# Side-chain replacements in an antibody against antibiotic biosynthesis monooxygenase

An arginine projected from one helix of the target, an antibiotic biosynthesis monooxygenase from Actinomycetes, into a group of aspartates on the starting antibody Fv.

Target: MSGEVRVLVHHHAEEPEEIRRAYHEVSSALAGVPGMLGNELLESVAGRPGFVVLSRWRDLRSFLAWEQGAEHRRSTAPLRPYQDRDLPVPYAIYQVSAAY

Starting design: VH: EVQLQQSGPELVQPGASVKISCKTSGYDITDHNMHWVKQSHGKSLEWIGGIYLKVGEISYKQSFKDKATLTVDKSSSTAYMELNSLTSEDSAVYYCATTYEDYWGQGTLVTVSA VL: DILLTQSPAILSVSPGERVSFSCRASQSVLDFLHWFQQRINGSPRLLIEYTDDLASGIPSRFSGSGSGTDFTLTINSVESEDIADYYCQQTALLPQTFGSGTKLEIK

This is the structural model for those sequences.
């Protein structure tokens, strides 16, 4: 757990099913990405409606290697139109500091 | 058609305040974020701050927190930026811009006379 | 704050030449890097959004590439109407920042 990274990207759409469909398309294409430990689609149940795609990474280096590679833009293209542009910054990157 | 029409040029004395307007048409002003940008003569663009109306937030670059105040009047579809305590360093062209559809105002020249 | 370094400061080319503009970020901005054109006495005009997405109404001779910290704007055949200043902008972190610009001149 120590050193693992969590990347959260906020998404919003008029039609929530568009995000669900795009998420499944993207996630099916992410098999075998070095350092990716998994990902989840989180749906807001309180506050601002929308979704978060939460990806888990072995370390920051593995995430940055994928993000800076050519495959990143191609693989995530179906979700990119739904990134939440109403937020000042639609993403956050965290390193796991503690876990139980 | 989306348009951002800014108020005209301002010539002001040091220590004064100015309020620049940015009137929008062709979209609901609450549907998109509004940003303000400074461009001093011969220099690059500098982000001042943004109003994120759908999430109820206003963000400023730290150096502008005590200089600029951003507001929106929904009934007139107009965004405003007020600059206070003006000095010669505030002389610049100021733009309003939305990040949706990449629309920019025509700019407002502010000249602070010595 | 994220520093965007544009190079070179001035590009001088002949009509029809291919030209590339460089923008380097002091830390990763993911793909949140945008390109603007500003003609003399004009407002900035969005050319490329999110690294390589061509903005509406922009001619196809413009393209963008890069990722993370190194980004490029390319005009594959320069036309006289392309004389302008070009700026990169990052929106990955607040405050948003712009590069210092590259001036395009025609020989």
């Amino acid at each position: 757990m120590s050193g693992e990274v969590r990347v959260l990207v906020h998404h919003h759409a008029e039609e929530p099913e568009e995000i669900r469909r795009a998420y499944h398309e993207v996630s099916s294409a992410l098999a075998g990405v070095p350092g990716m430990l998994g990902n989840e689609l989180l749906e807001s149940v309180a506050g601002r409606p929308g979704f978060v795609v939460l990806s888990r990474w072995r370390d920051l280096r593995s995430f940055l290697a994928w993000e800076q590679g050519a495959e990143h833009r191609r693989s995530t293209a179906p979700l990119r139109p739904y990134q939440d542009r109403d937020l000042p910054v639609p993403y956050a990157i965290y390193q796991v500091s503690a876990a139980y | 058609e989306v348009q951002l029409q800014q108020s005209g040029p301002e010539l002001v004395q040091p220590g004064a305040s100015v309020k620049i307007s940015c009137k929008t048409s062709g979209y609901d002003i609450t549907d998109h974020n509004m940003h303000w940008v400074k461009q001093s003569h011969g220099k690059s663009l500098e982000w001042i701050g943004g109003i994120y109306l759908k999430v109820g937030e206003i963000s400023y670059k730290q150096s502008f927190k005590d200089k600029a105040t951003l507001t929106v009047d929904k009934s007139s579809s107009t965004a405003y930026m007020e600059l206070n305590s003006l000095t010669s360093e505030d002389s610049a062209v100021y733009y309003c811009a939305t990040t949706y559809e990449d629309y920019w105002g025509q700019g407002t020249l502010v000249t602070v006379s010595a | 704050d994220i520093l965007l370094t544009q190079s070179p400061a001035i590009l001088s080319v002949s009509p029809g030449e291919r030209v590339s503009f460089s923008c380097r970020a002091s830390q990763s901005v993911l793909d949140f890097l945008h390109w603007f054109q500003q003609r003399i006495n004009g407002s900035p005009r969005l050319l490329i959004e999110y690294t390589d997405d061509l903005a509406s109404g922009i001619p196809s001779r413009f393209s963008g590439s890069g990722s993370g910290t190194d980004f490029t704007l390319t005009i594959n055949s320069v036309e006289s109407e392309d004389i302008a200043d070009y700026y990169c902008q990052q929106t990955a972190l607040l405050p948003q920042t712009f590069g210092s610009g590259t001036k395009l001149e025609i020989k």

This residue, Arg73, shared the site with Tyr91 on a strand and a loop spanning Gln83 to Pro90. Numbering is sequential along each chain; antibody residues are marked heavy or light, and unmarked residues are the target's. All structures and binding changes were computed, not measured. Each trial modified the best design so far, the incumbent, and was compared with it.

## 1. Heavy Val55, light Asp31 and light Leu93

Heavy Val55, against Arg48 and Leu87, was changed to Pro; light Asp31, salt-bridged to Arg73 and Arg80, to Phe; and light Leu93, grazing Val89 and Tyr91, to Met. Predicted affinity decreased sharply, and the model could not place the antibody reliably. Losing the charge between two arginines may have contributed.

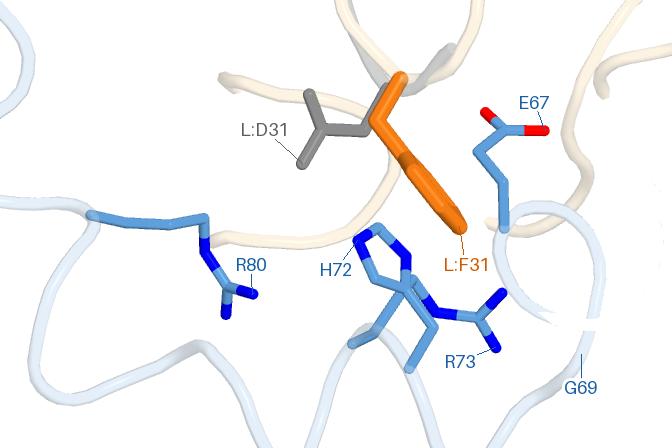
Light Asp31 to Phe near Arg73 and Arg80, with the old side chain gray, the new one orange and target residues blue. These views use one predicted model apiece and draw its polar contacts as dashes; a bond that most other predictions lack is treated as absent in the text.

## 2. Light Leu30, Thr51 and Ala92

The replacements were light Leu30 to Lys, light Thr51 to Trp and light Ala92 to Phe. The leucine had lain against Phe63, Glu67 and Tyr91, the threonine marginally against Arg73, and the alanine against Tyr91. A much weaker binder was expected, with no dependable pose. Added charge and bulk possibly disrupted the fit around Tyr91.

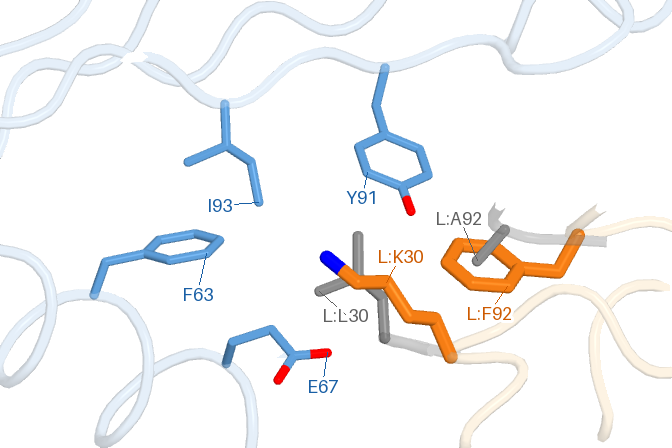
Light Leu30 to Lys and light Ala92 to Phe, with Phe63, Glu67 and Tyr91.

## 3. Light Phe32

Light Phe32, which rested on Pro90 and Tyr91 from CDR-L1, became Tyr. Predicted affinity increased, and this variant became the incumbent. The ring kept both contacts while adding packing and a hydrogen bond to Gln83. The hydroxyl probably supplied a polar partner at no cost to the aromatic fit.

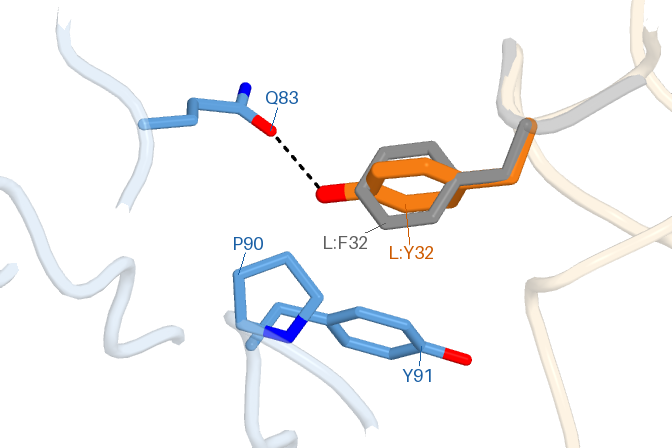
Light Phe32 to Tyr, with Gln83, Pro90 and Tyr91.

## 4. Light Asp31, Asp52 and Asp53

Three salt-bridge partners of Arg73 were replaced: light Asp31 to Leu, light Asp52 to Trp and light Asp53 to Gln. Predicted affinity fell steeply, leaving no credible complex. Neutralizing the whole cluster presumably deprived the arginine of its complementary charge.

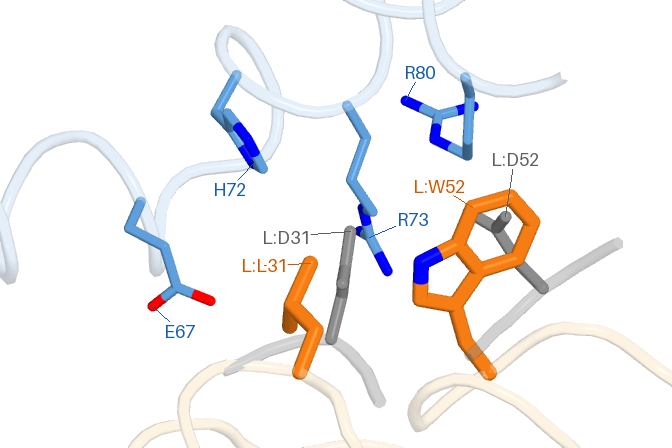
Light Asp31 to Leu and light Asp52 to Trp, near Arg73 and Arg80.

## 5. Heavy Lys54, heavy Val55 and light Asp31

Heavy Lys54, touching Asp86, became Ser; heavy Val55, touching Arg48, Asp86 and Leu87, became Asp; and light Asp31, paired with Arg73, became Phe. The variant was expected to bind far more weakly, and its placement was uncertain. Besides the lost salt bridge, an acid beside Asp86 may have been unfavorable.

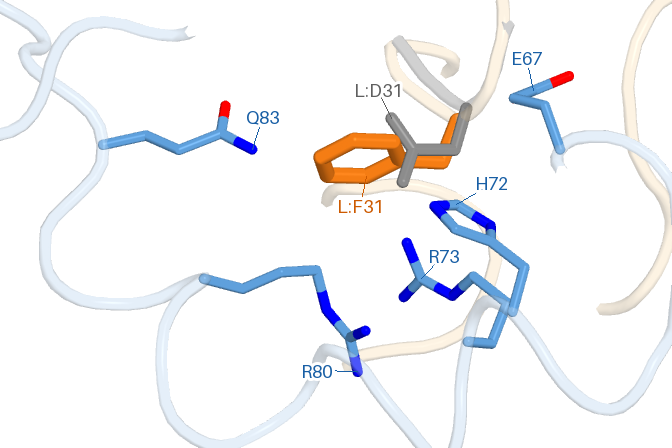
Light Asp31 to Phe, laid onto the earlier design's pose, near Glu67, His72 and Arg73.

## 6. Heavy Asn33, heavy Thr99 and light Asp31

Heavy Asn33, hydrogen-bonded to the Arg85 backbone, and heavy Thr99, just reaching Arg85, both became Lys, while light Asp31, at Arg73, became Glu. Predicted affinity dropped heavily, without a trustworthy pose. The acid was conserved, but its extra length or two positive charges near Arg85 could have interfered.

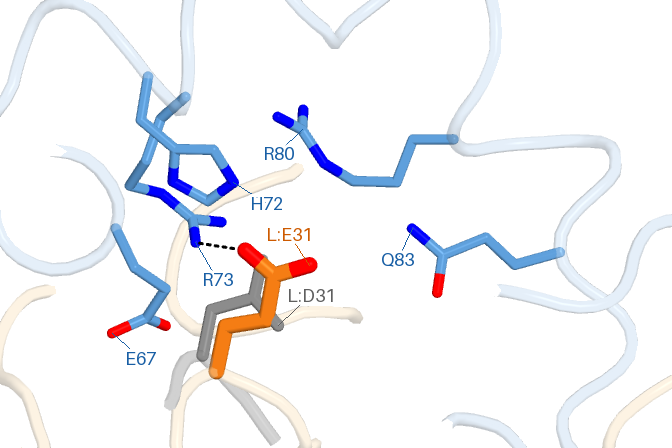
Light Asp31 to Glu, with Glu67, Arg73 and Arg80.

## 7. Heavy Asp31

Heavy Asp31 in CDR-H1, in faint contact with Asp86, was changed to Tyr. A weaker binder was predicted. The tyrosine remained peripheral, and heavy Val55 lost Leu87, suggesting an indirect effect that the local contacts did not explain.

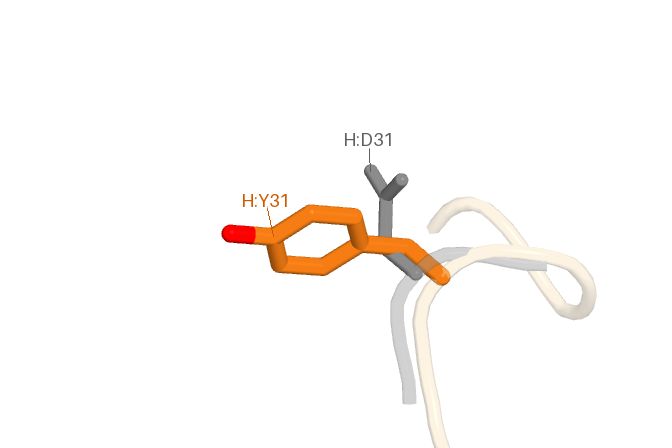
Heavy Asp31 to Tyr, with no target residue close enough to draw.

## 8. Heavy Tyr52, light Asp31 and light Asp52

Heavy Tyr52, lying on Leu87 and Pro88, became Trp, while the Arg73 partners light Asp31 and light Asp52 became Gly and Ser. Predicted affinity decreased. Tryptophan kept the ring contacts, although heavy Val55 left Leu87. The glycine backbone bonded to Glu67 and the serine to Arg73, probably insufficient compensation for two salt bridges.

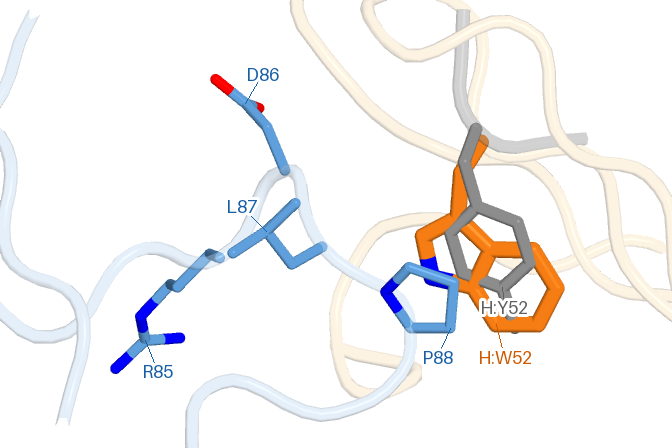
Heavy Tyr52 to Trp, with Leu87 and Pro88.

## 9. Light Ser28, Tyr32 and Glu49

Light Ser28, skirting Glu67 and Gln68, became Val, as did light Tyr32, which engaged Gln83, Pro90 and Tyr91. Light Glu49, a framework residue salt-bridged to Arg85, became Ser. The result was expected to be a weaker binder. Light Val28 reached Leu64 and the backbone-mediated bond it formed with Tyr91 was new, but light Val32 only brushed Pro90, light Ser49 had no stable partner, and light Ala92 lost its backbone bond to Tyr91. The losses apparently outweighed the gains.

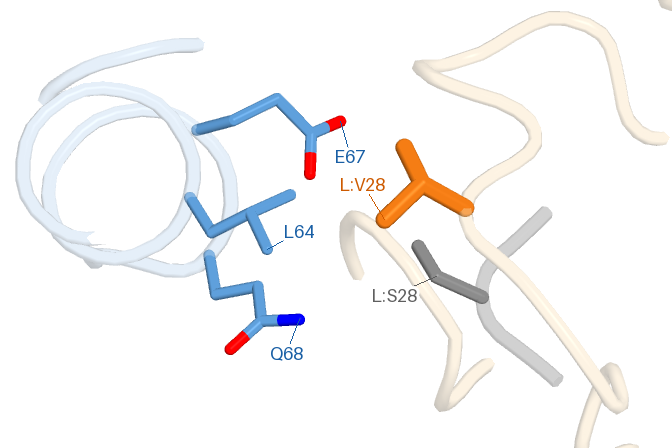
Light Ser28 to Val, with Leu64, Glu67 and Gln68.

## 10. Light Ser28

Light Ser28, at the margin of Glu67 and Gln68, was replaced alone by Tyr. Predicted affinity declined. The ring met Leu64, but hydrogen bonds from light Ser67 to the Gln68 backbone and from light Ala92 to Tyr91 disappeared. Bulk here may have displaced the light chain.

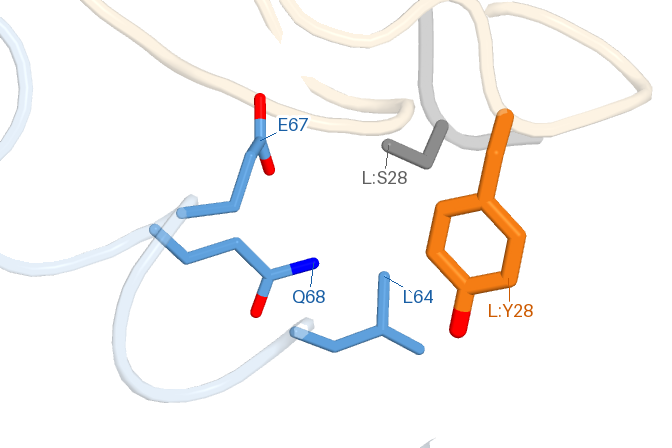
Light Ser28 to Tyr, with Leu64, Glu67 and Gln68.

## 11. Heavy Asn33, light Ser28 and light Tyr32

Heavy Asn33, bonded to the Arg85 backbone, became Gln; the peripheral light Ser28 became Val; and light Tyr32, bonded to Gln83, reverted to Phe. Expected binding weakened. Glutamine preserved its bond and valine again reached Leu64 and Tyr91, but the Gln83 bond vanished, along with the salt bridges of light Glu49 and light Asp53. This was consistent with a useful tyrosine hydroxyl.

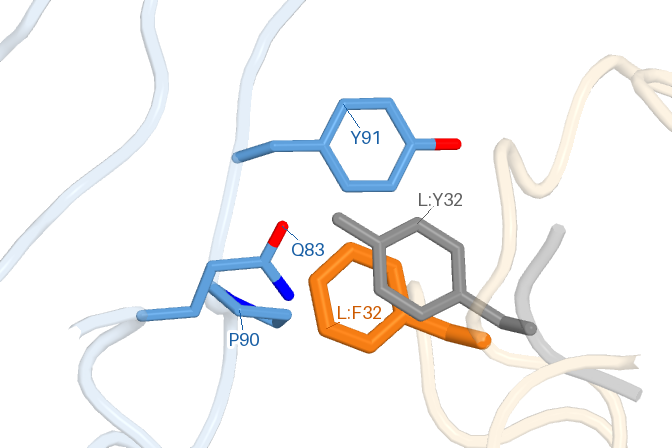
Light Tyr32 to Phe, with Gln83, Pro90 and Tyr91.

## 12. Light Leu30, Asp31 and Tyr50

Light Leu30, against Phe63, Glu67 and Tyr91, became Tyr; light Asp31, at Arg73, became Thr; and light Tyr50, touching Arg85 and backbone-bonded to Arg73, became Arg. Predicted affinity decreased. Light Tyr30 additionally reached Val9 and His72, and light Thr31 bonded to Gln83 as light Tyr32 released it. However, light Arg50 lay near Arg85, and two salt bridges to Arg73 were lost. Poorer charge matching probably outweighed the broader packing.

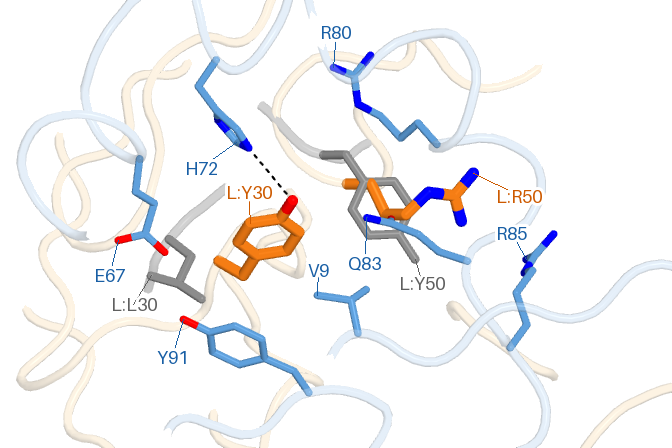
Light Leu30 to Tyr and light Tyr50 to Arg, with His72, Gln83, Arg85 and Tyr91.

## 13. Heavy Glu57, heavy Thr99 and light Tyr50

Heavy Glu57 and heavy Thr99, in slight contact with Pro88 and Arg85 respectively, became Gln and Pro. Light Tyr50, between Arg73 and Arg85, became Glu. The variant was expected to be a stronger binder, and all three replacements were carried forward. Light Glu50 kept the backbone bond and added a salt bridge to Arg73, light Asp31 gained His72, and heavy Asn33 bonded to the Asp86 backbone. The new acid was a plausible cause, since neither heavy replacement made substantial contact, but it was not tested alone.

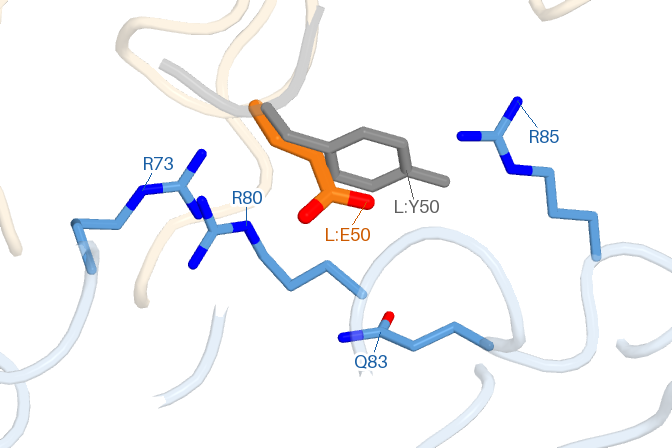
Light Tyr50 to Glu, with Arg73, Arg80, Gln83 and Arg85.

## 14. Heavy Tyr100, light Asp31 and light Glu50

Heavy Tyr100, against Arg85 in the complex, became Leu. Light Asp31, engaging Glu67, His72 and Arg73, became Asn, and light Glu50, paired with Arg73, became Lys. A large decrease in affinity was predicted. Leucine scarcely reached Arg85, asparagine retained only a backbone bond to Glu67, and lysine turned to Gln83 and the Arg80 backbone. Although heavy Glu101 paired with Arg85, Arg73 lost its bridges to both replaced acids and light Asp53, the likeliest explanation.

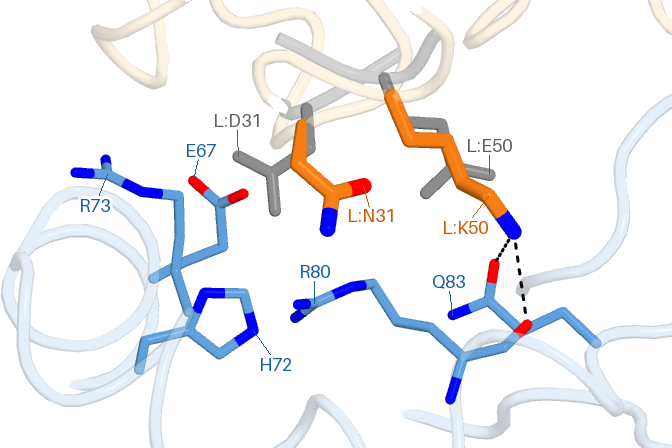
Light Asp31 to Asn and light Glu50 to Lys, with Glu67, Arg73, Arg80 and Gln83.

## 15. Heavy Tyr100, light Asp31 and light Asp52

Heavy Tyr100, on Arg85, became Gly, and the Arg73 partners light Asp31 and light Asp52 again became Gly and Ser. The design was expected to bind more weakly. Heavy Gly100 made no lasting contact, light Gly31 kept only its Glu67 backbone bond, and light Ser52 hydrogen-bonded to Arg73. Reduced packing and charge pairing may both have contributed.

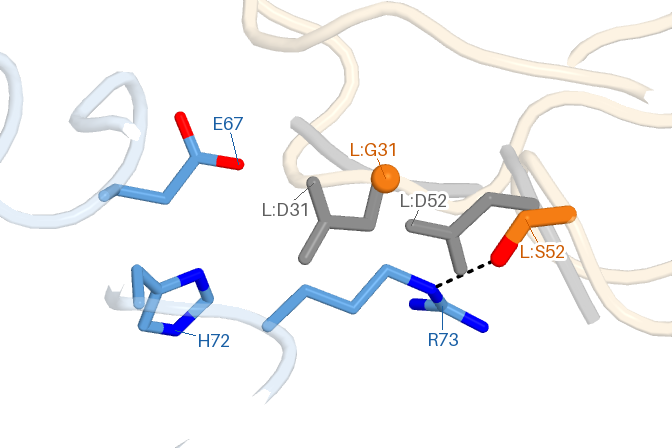
Light Asp31 to Gly and light Asp52 to Ser, with Glu67, His72 and Arg73.

## 16. Heavy Tyr52

Heavy Tyr52 in CDR-H2, covering Leu87 and Pro88, became Phe. Predicted affinity was essentially unchanged, and the incumbent stood. The ring kept Pro88 but not Leu87, suggesting that this hydroxyl mattered little.

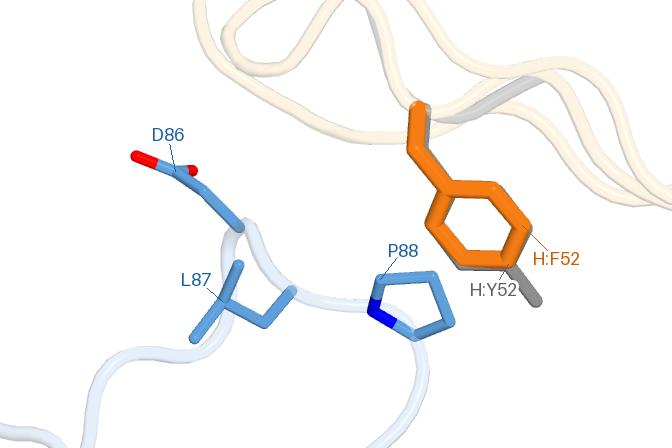
Heavy Tyr52 to Phe, with Asp86, Leu87 and Pro88.

## 17. Heavy Asn33, heavy Lys54 and light Asp52

Heavy Asn33, bonded to the Arg85 and Asp86 backbone, became Ala; heavy Lys54, touching Asp86, became Ile; and light Asp52, paired with Arg73, became Ser. Predicted affinity increased, and all three were retained. Heavy Ala33, through its backbone, and heavy His32 both bonded to Asp86 and packed against it. Heavy Ile54 took over Arg48 from heavy Val55, heavy Pro99 displaced heavy Tyr100 as a contact of Arg85, and light Ser52 hydrogen-bonded to Arg73. The smaller alanine may have let the loop approach more closely, although no replacement was isolated.

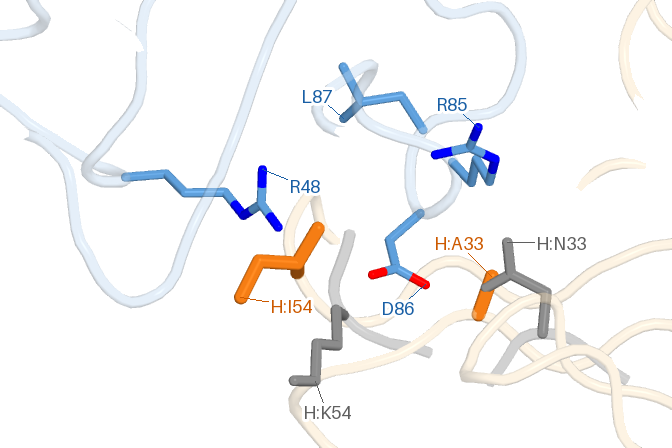
Heavy Asn33 to Ala and heavy Lys54 to Ile, with Arg48, Arg85, Asp86 and Leu87.

## The final design and the preferences of the site

The best design combined the replacements of trials 3, 13 and 17. It was expected to be a much stronger binder than the start, with a confidently modelled interface.

Final design: VH: EVQLQQSGPELVQPGASVKISCKTSGYDITDHAMHWVKQSHGKSLEWIGGIYLIVGQISYKQSFKDKATLTVDKSSSTAYMELNSLTSEDSAVYYCATPYEDYWGQGTLVTVSA VL: DILLTQSPAILSVSPGERVSFSCRASQSVLDYLHWFQQRINGSPRLLIEETSDLASGIPSRFSGSGSGTDFTLTINSVESEDIADYYCQQTALLPQTFGSGTKLEIK

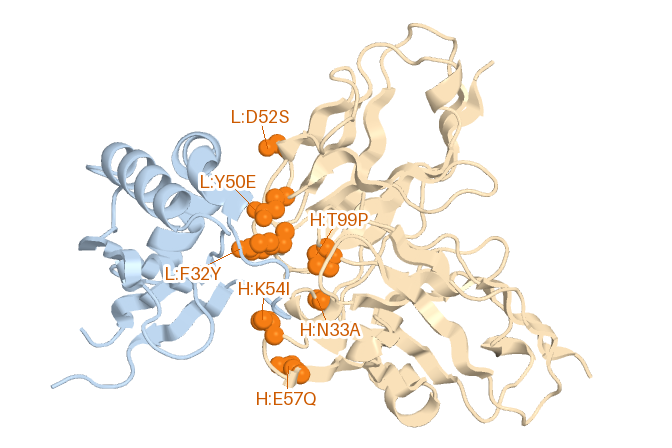
The final complex, with the target pale blue, the binder pale orange and side chains differing from the start as orange spheres.

The predictions favored an acidic light chain facing the target's arginines. In the final model, light Asp31 paired with Arg73, light Asp53 with Arg73 and Arg80, and light Glu49 and light Glu50 with Arg85. Every variant replacing light Asp31 fared worse, though always with other replacements present, whereas light position 52 could accommodate serine.

Around Tyr91, the favored residues were light Leu30, light Ala92 and light Tyr32, whose ability to bond to Gln83 accompanied the only gain isolated to one replacement. Along the target loop, the models favored a small heavy residue 33 at Asp86, an aromatic heavy residue 52 on Pro88, and aliphatic heavy residues 54 and 55 at Arg48 and Leu87. They argued against positive charge near Arg73 or Arg85, stripping the acidic cluster, and bulky rings at light position 28 or heavy position 31.